A nanobody against an archaeal NIPSNAP domain

The surface this nanobody covers is a helical stretch and the neighboring strands of a NIPSNAP domain-containing protein from an Asgard group archaeon. It mixes aromatic and aliphatic side chains with polar and charged ones.

Target sequence: MLYKLYKAKNKTTEEIYDYSFEGFSSIYKKYDVQVLGGGTNVDDTSEMYLMVVYKDKKHYEETVKKLQADPTYIELSKKLQEQRESIEVITLESSYEY

Starting nanobody: QVQLVESGGGLVQPGGSLRLSCAASGFTLSDRIMSWVRQAPGEGFEWVSSIDDDGDVDDGDSAKGRFTTSRDDAKNTLYLQMSNLQPEDTGVYYCATLPGEKDDDFTFSWGQGTQVTVSS

Computed backbone of the complex, before any changes:
Amino acid sequence: MLYKLYKAKNKTTEEIYDYSFEGFSSIYKKYDVQVLGGGTNVDDTSEMYLMVVYKDKKHYEETVKKLQADPTYIELSKKLQEQRESIEVITLESSYEY
Amino acid sequence: QVQLVESGGGLVQPGGSLRLSCAASGFTLSDRIMSWVRQAPGEGFEWVSSIDDDGDVDDGDSAKGRFTTSRDDAKNTLYLQMSNLQPEDTGVYYCATLPGEKDDDFTFSWGQGTQVTVSS
Repeated sequence: MLYKLYKAKNKTTEEIYDYSFEGFSSIYKKYDVQVLGGGTNVDDTSEMYLMVVYKDKKHYEETVKKLQADPTYIELSKKLQEQRESIEVITLESSYEY
Repeated sequence: QVQLVESGGGLVQPGGSLRLSCAASGFTLSDRIMSWVRQAPGEGFEWVSSIDDDGDVDDGDSAKGRFTTSRDDAKNTLYLQMSNLQPEDTGVYYCATLPGEKDDDFTFSWGQGTQVTVSS
């Protein structure tokens, strides 16, 4: 399994309707990507986290190619650019199964 | 700092041609998937075309047979050559970057857009 942990820092500490999480959850479901969880740092509401898992590297690469033409993904990426200060991604590969 | 600046839009008559440019700075174009995206007034975004880090071009339905996407790696510039333009091609054209195979930094970068108006 291939895990992606996203850490997003938004430009403001104001509560922003989290259409990034809602919108990405729909996209991930469409492409059979499991959302493990997400949340907001309780001490800094501008800091948000999302963790997802892909079946393998091939599933990830195939999904990325489809995203470039997905109108929902395109719309979300534009909205996210307006709100996001930075994003970090950590890629993890499973060492054992549960 | 990643920046994308589109240019080359304007007013053109039906059947006319335009070449759009997207100048990139802060990153190398050939390291990423680059896309042209457009938005008609009051409509959602429509994917026009993409070029990947290997130089392979994928065209959306609106681009097939009429638009050609290319890039000049020496100038770090993406191009969209549009021909046989029609009123339904009117909109704001954006270039955008998506993560490439060599770039795990998941960054969304969009230009400001350039207006294309096709009208008699």

All structures and binding outcomes here are computed predictions, with no measurement behind them. Residues are numbered sequentially along each chain, without an antibody numbering scheme, and every substitution is in the binder.

At the start, the binder's framework residues Phe45, Trp47, Tyr94 and Trp110 lie along the target's helical face, between Gln68 and Gln81. Asp58 in CDR2 hydrogen-bonds to target Gln68. In CDR3, Phe106 meets target Tyr6 and Ile87, and Phe108 meets Ser77 and Leu80. This design is the first lead.

The first trial pairs Asp58→Glu in CDR2 with Ser109→Asp in CDR3, and predicted affinity is essentially unchanged. The longer Glu58 loses its hydrogen bond to target Gln68, while position 109 still only grazes Gln81. Binder Ser50 gains a bond to Gln68, perhaps compensating, and Trp110 loses a backbone bond to Gln81. Neither substitution is kept.

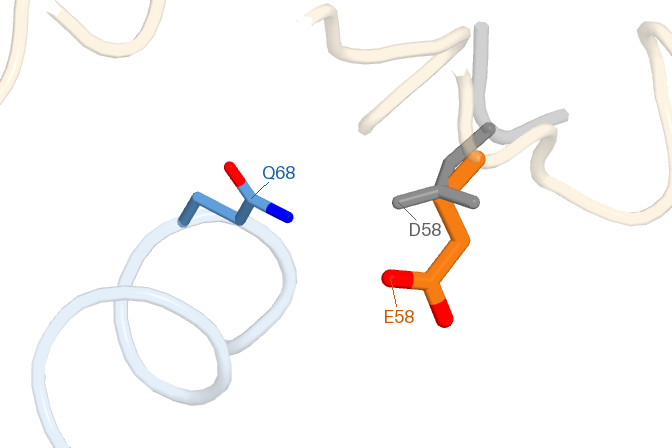
Asp58→Glu beside target Gln68, with the old side chain gray, the new one orange and target residues blue. In every panel, a dashed line is a polar contact in that particular model; the description keeps to bonds found in a majority of the models.

With Pro99→Phe in CDR3, predicted affinity increases greatly. Proline only brushes target Val64 and Tyr73, whereas the phenyl ring nestles against both, along with Leu67 and Gln68. It probably buries nonpolar surface that proline leaves uncovered. Backbone hydrogen bonds also form from binder Leu98 to target Tyr73 and from Phe106 to Ile87, and Ser50 bonds to Gln68. This becomes the current lead.

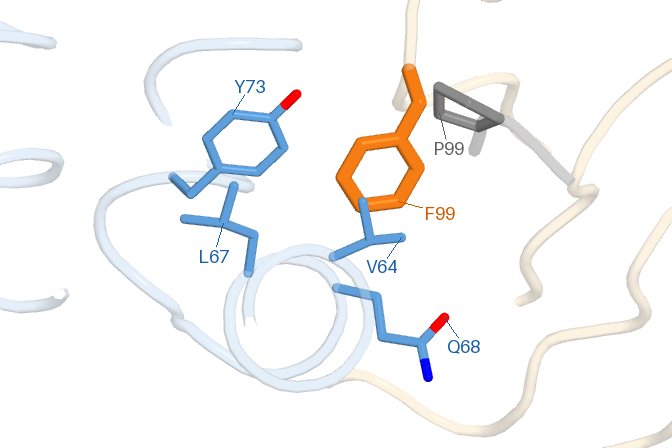
Pro99→Phe with target Val64, Leu67, Gln68 and Tyr73.

Thr107→Tyr with Phe108→Ala, both in CDR3, is favored by the calculation. Thr107 merely skims the target, but tyrosine lies against Tyr6, Leu80, Ile87 and Val89 and hydrogen-bonds to Tyr73, suiting a nonpolar patch with a polar partner nearby. Ala108 keeps Leu80 and Gln81 while giving up Ser77 and Ile87. Both new residues bond to target Arg84 through the backbone. The smaller neighbor may make room for the ring, though this trial cannot divide the credit. Both are carried forward.

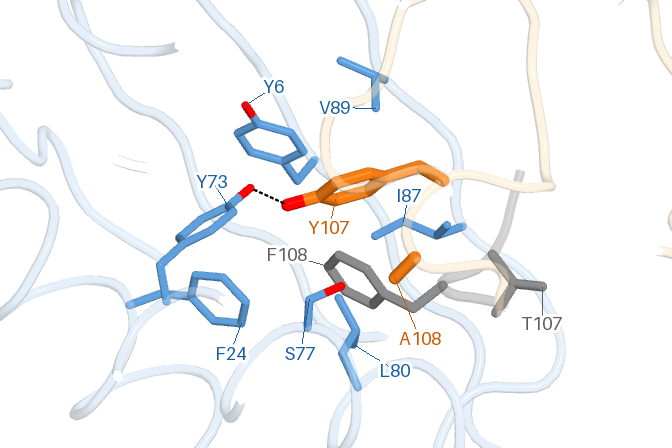
Thr107→Tyr and Phe108→Ala with target Tyr6, Phe24, Tyr73, Ser77, Leu80, Ile87 and Val89.

Asp105→Asn in CDR3 decreases predicted affinity. Neither residue makes firm contact, but the aspartate lies near target Arg84, while the neutral amide drifts toward Glu88. Binder Tyr107 also loses Tyr6 and its bond to Arg84. The negative charge may help position the loop, and Asp105 stays.

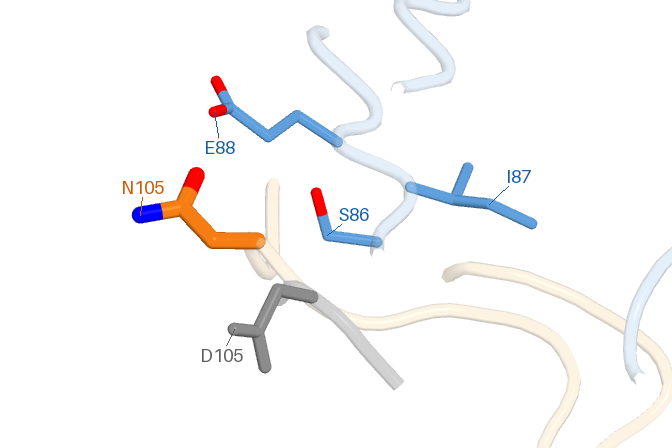
Asp105→Asn with target Ser86, Ile87 and Glu88.

Next come Ile33→Tyr in CDR1 and Phe106→Val in CDR3, which together increase predicted affinity. Tyr33 keeps isoleucine's contact with target Val64 and extends to Gln68, adding a hydrogen bond. Position 106 is marginal to the interface both before and after. Beside it, binder Asp105 now forms a salt bridge with target Arg84 and a backbone pairing with Ile87. Either change could contribute, and both enter the current lead.

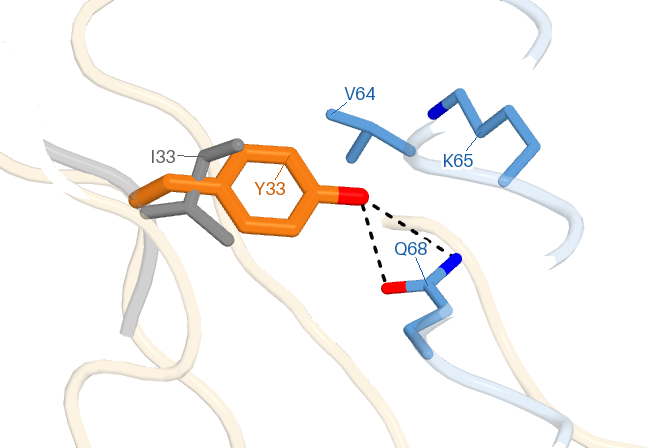
Ile33→Tyr with target Val64, Lys65 and Gln68.

Tyr33→Phe leaves predicted affinity about level. The ring still rests against target Val64 and Gln68, but the hydrogen bond is gone, suggesting that the hydroxyl adds little. The current lead retains tyrosine.

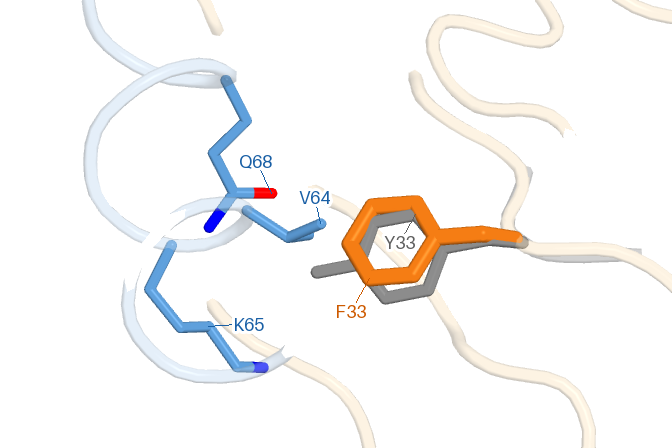
Tyr33→Phe with target Val64, Lys65 and Gln68.

Tyr107→Ile is strongly disfavored by the calculation and is dropped. Isoleucine holds on to target Tyr6 and Ile87 but loses Leu80, Val89 and the hydrogen bond to Tyr73. Binder Asp105 also loses backbone bonds to Arg84 and Ile87. Hydrophobicity alone seems insufficient without tyrosine's reach and polar tip.

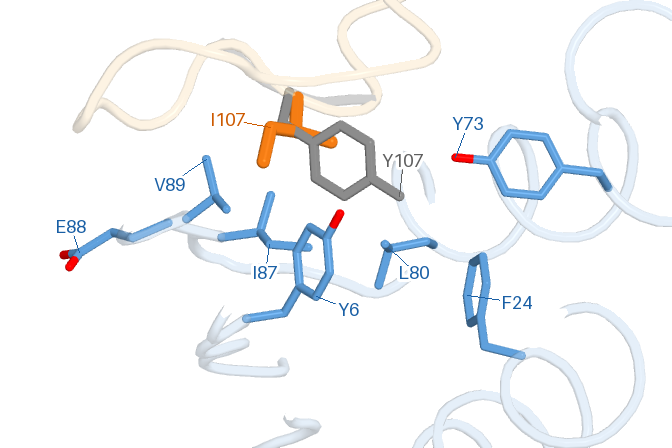
Tyr107→Ile with target Tyr6, Phe24, Tyr73, Leu80, Ile87, Glu88 and Val89.

When Asp58→Thr is combined with Leu98→Tyr in CDR3, predicted affinity decreases. Thr58 no longer engages target Gln68. Tyr98 spreads over Gln68, Tyr73 and Ser77 but lacks leucine's backbone bond to Tyr73. Binder Glu101 gains a salt bridge with target Lys57, yet also approaches the like-charged Glu61, and Asp105 loses its bridge to Arg84. The added contacts apparently cannot offset the losses, so neither change is kept.

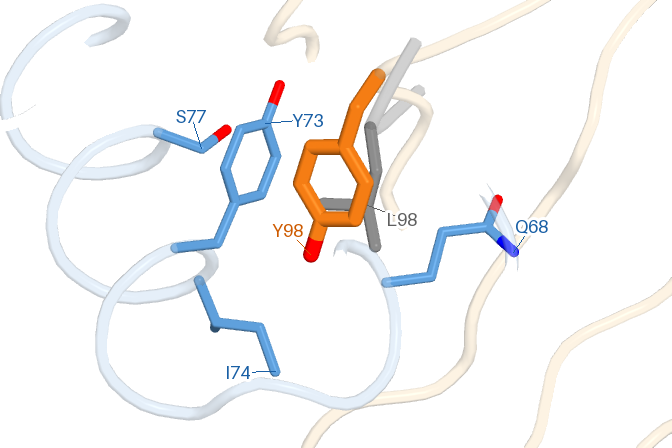
Leu98→Tyr with target Gln68, Tyr73, Ile74 and Ser77.

The calculation disfavors Tyr33→Gly with Phe99→Glu. Glycine has no side chain to cover target Val64 and Gln68. Glu99 leaves the patch that phenylalanine occupied and hydrogen-bonds to target Tyr6 and Tyr60 instead. Losing both rings probably costs more than these polar contacts return, and the current lead stands.

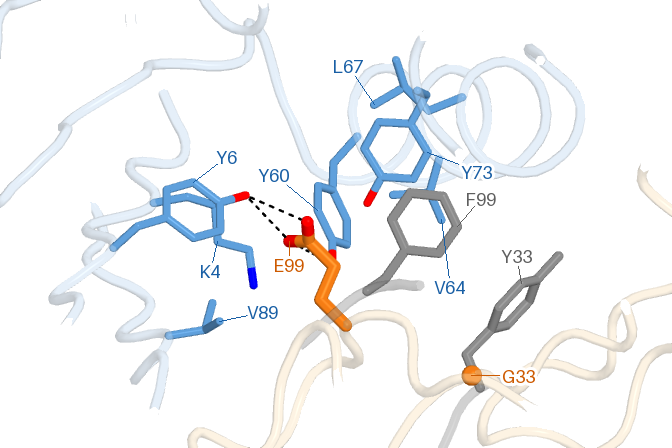
Phe99→Glu and Tyr33→Gly with target Lys4, Tyr6, Tyr60, Val64, Leu67, Tyr73 and Val89.

Ser35→Thr in CDR1 with Phe99→Tyr sharply decreases predicted affinity. The binder shifts on the target, Thr35 loses serine's faint contact with Gln68, and Tyr99 lands on Ile87, Glu88 and Val89, away from the helical patch. The added hydroxyl may fit poorly at the old site, but threonine's extra methyl could also be responsible. Both are discarded.

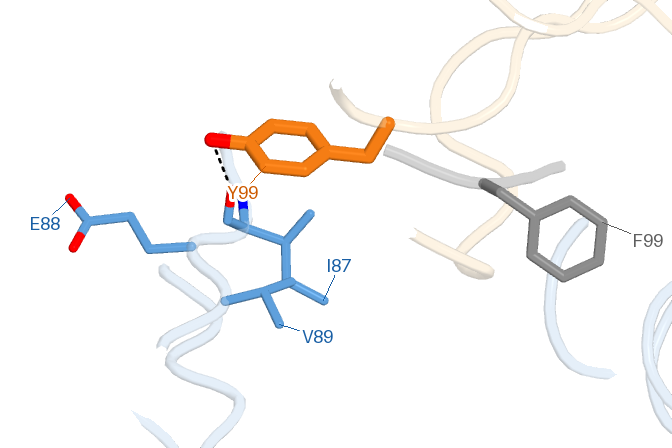
Phe99→Tyr with target Ile87, Glu88 and Val89, the old binder overlaid on the new pose.

Tyr33→Ile and Ala108→Phe restore two starting residues, and the pair is heavily disfavored by the calculation. Ile33 only grazes target Val64 and Gln68. Phe108 reaches beyond alanine's Leu80 to Tyr73, Ser77 and Ile87, but binder Gly100 loses its backbone bond to target Lys4, and Asp105 its bridge to Arg84. A second ring beside Tyr107 may crowd the loop, although the weaker contact at 33 could matter too. The current lead is unchanged.

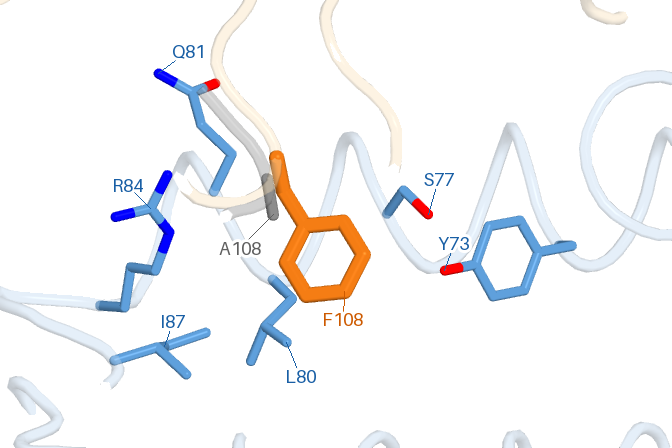
Ala108→Phe with target Tyr73, Ser77, Leu80, Gln81, Arg84 and Ile87.

With Thr97→Pro in CDR3 and Tyr107→Ala, predicted affinity decreases steeply. Position 97 trades a light touch on target Ser77 for a backbone bond to Gln81. Alanine gives up tyrosine's nonpolar contacts and hydrogen bonds, merely skimming target Arg84 through Ile87. The missing ring is a likely cause, though proline's effect is not isolated. Neither is retained.

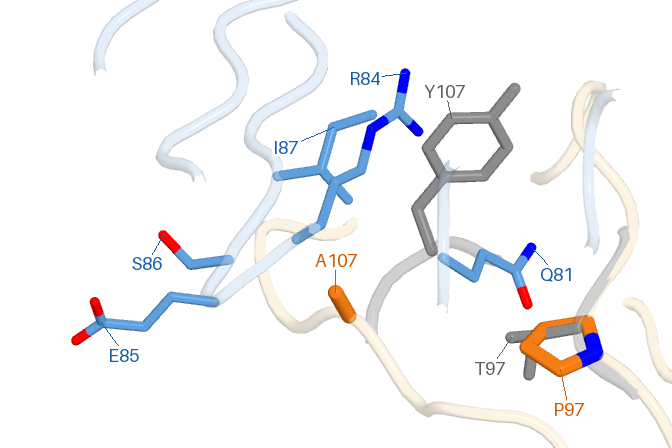
Tyr107→Ala and Thr97→Pro with target Gln81, Arg84, Glu85, Ser86 and Ile87, the old binder overlaid on the new pose.

Leu98→Val brings a large decrease in predicted affinity. Valine hardly reaches target Gln68, the backbone bond to Tyr73 disappears, and the binder shifts, with Asp58 and Phe99 also losing Gln68. Being shorter and branched next to the backbone, valine may support this part of the loop poorly. Leucine stays.

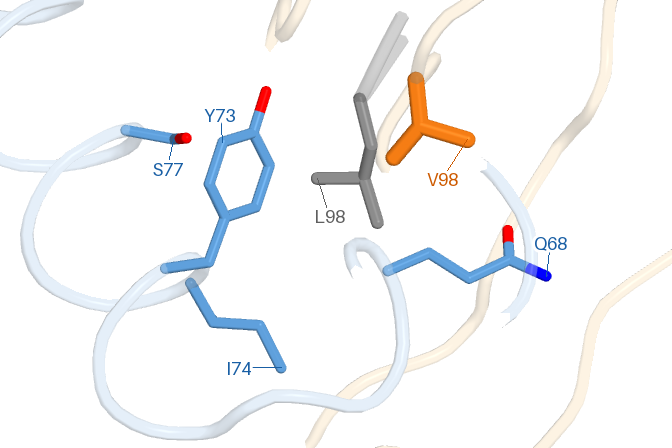
Leu98→Val with target Gln68, Tyr73, Ile74 and Ser77.

The calculation strongly disfavors Tyr107→Lys. Lysine abandons the nonpolar patch and the bond to target Tyr73, lying against Glu85 instead, and binder residues 98 to 100 lose contacts too. A charged tip is presumably ill suited to the site the ring fills, so tyrosine remains.

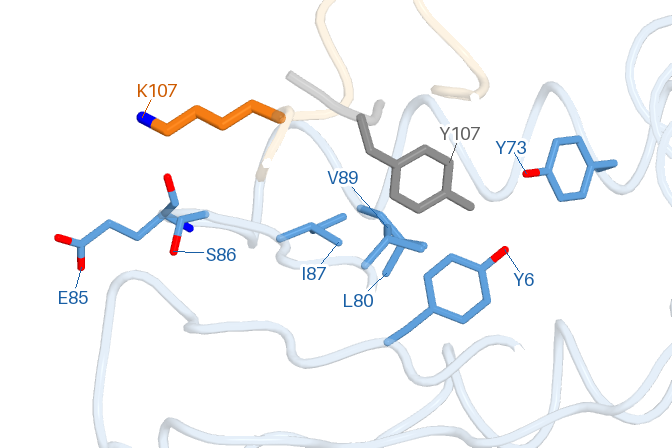
Tyr107→Lys with target Tyr6, Tyr73, Leu80, Glu85, Ser86, Ile87 and Val89.

For Gly100→Met with Asp105→Lys, both in CDR3, predicted affinity decreases greatly. Met100 loses glycine's backbone bond to target Lys4 and finds no stable partner. Lys105 forfeits the salt bridge with Arg84 and the bonds to Ile87, as might be expected from reversing a charge beside arginine. The share of each is unknown, and both are set aside.

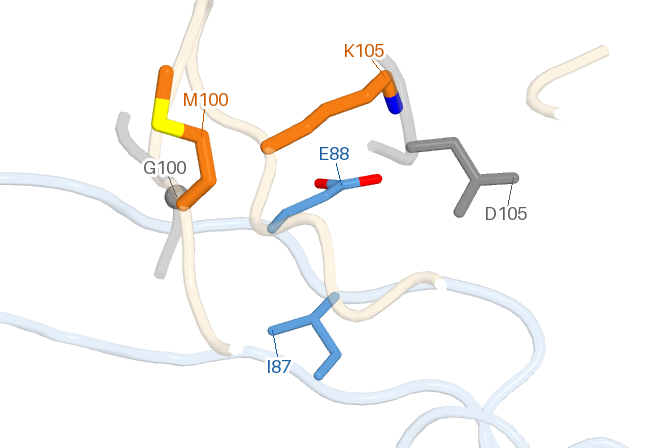
Asp105→Lys and Gly100→Met with target Ile87 and Glu88, the old binder overlaid on the new pose.

Gly100→Pro is strongly disfavored by the calculation and is not kept. Proline gains contact with target Tyr6 and Val89 and a backbone bond to Tyr60, but the bond to Lys4 goes, and binder Asp105 releases Arg84 and Ser86. The loop may need a backbone shape that glycine adopts more easily than either proline or methionine.

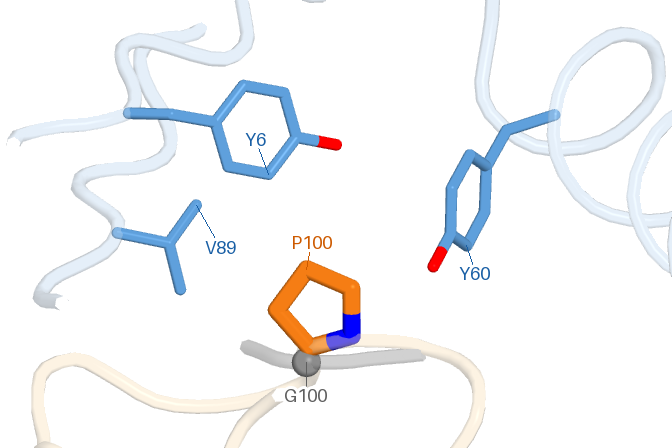
Gly100→Pro with target Tyr6, Tyr60 and Val89.

The best design overall carries Ile33→Tyr, Pro99→Phe, Phe106→Val, Thr107→Tyr and Phe108→Ala. The calculation favors it far above the start and models its interface with confidence.

Final nanobody: QVQLVESGGGLVQPGGSLRLSCAASGFTLSDRYMSWVRQAPGEGFEWVSSIDDDGDVDDGDSAKGRFTTSRDDAKNTLYLQMSNLQPEDTGVYYCATLFGEKDDDVYASWGQGTQVTVSS

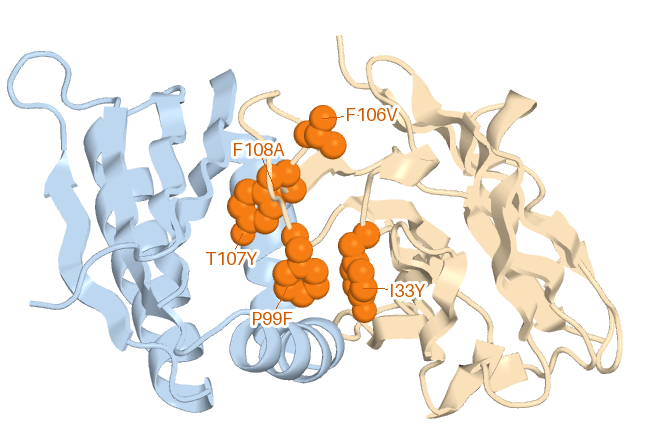
The final complex, with the target pale blue, the binder pale orange and side chains that differ from the start as orange spheres.

For this target, the predictions favor a binder that fills two largely nonpolar patches with aromatic rings. Phe99 covers the one around target Val64, Leu67 and Tyr73, and Tyr107 covers Tyr6, Leu80, Ile87 and Val89 while bonding to Tyr73. At binder position 33, tyrosine and phenylalanine serve about equally against target Val64 and Gln68. The favored supporting residues are leucine at 98, glycine at 100, an acidic Asp105 facing target Arg84 and, less certainly, a small residue at 108. Framework Val37, Phe45, Trp47 and Trp110 cover the helical face in the model, though no trial varies them. The predictions argue against smaller or charged replacements for the rings, a shorter branched residue at 98, proline at 100, and new contacts gained at the cost of the loop's hold on target Lys4, Tyr73, Arg84 and Ile87.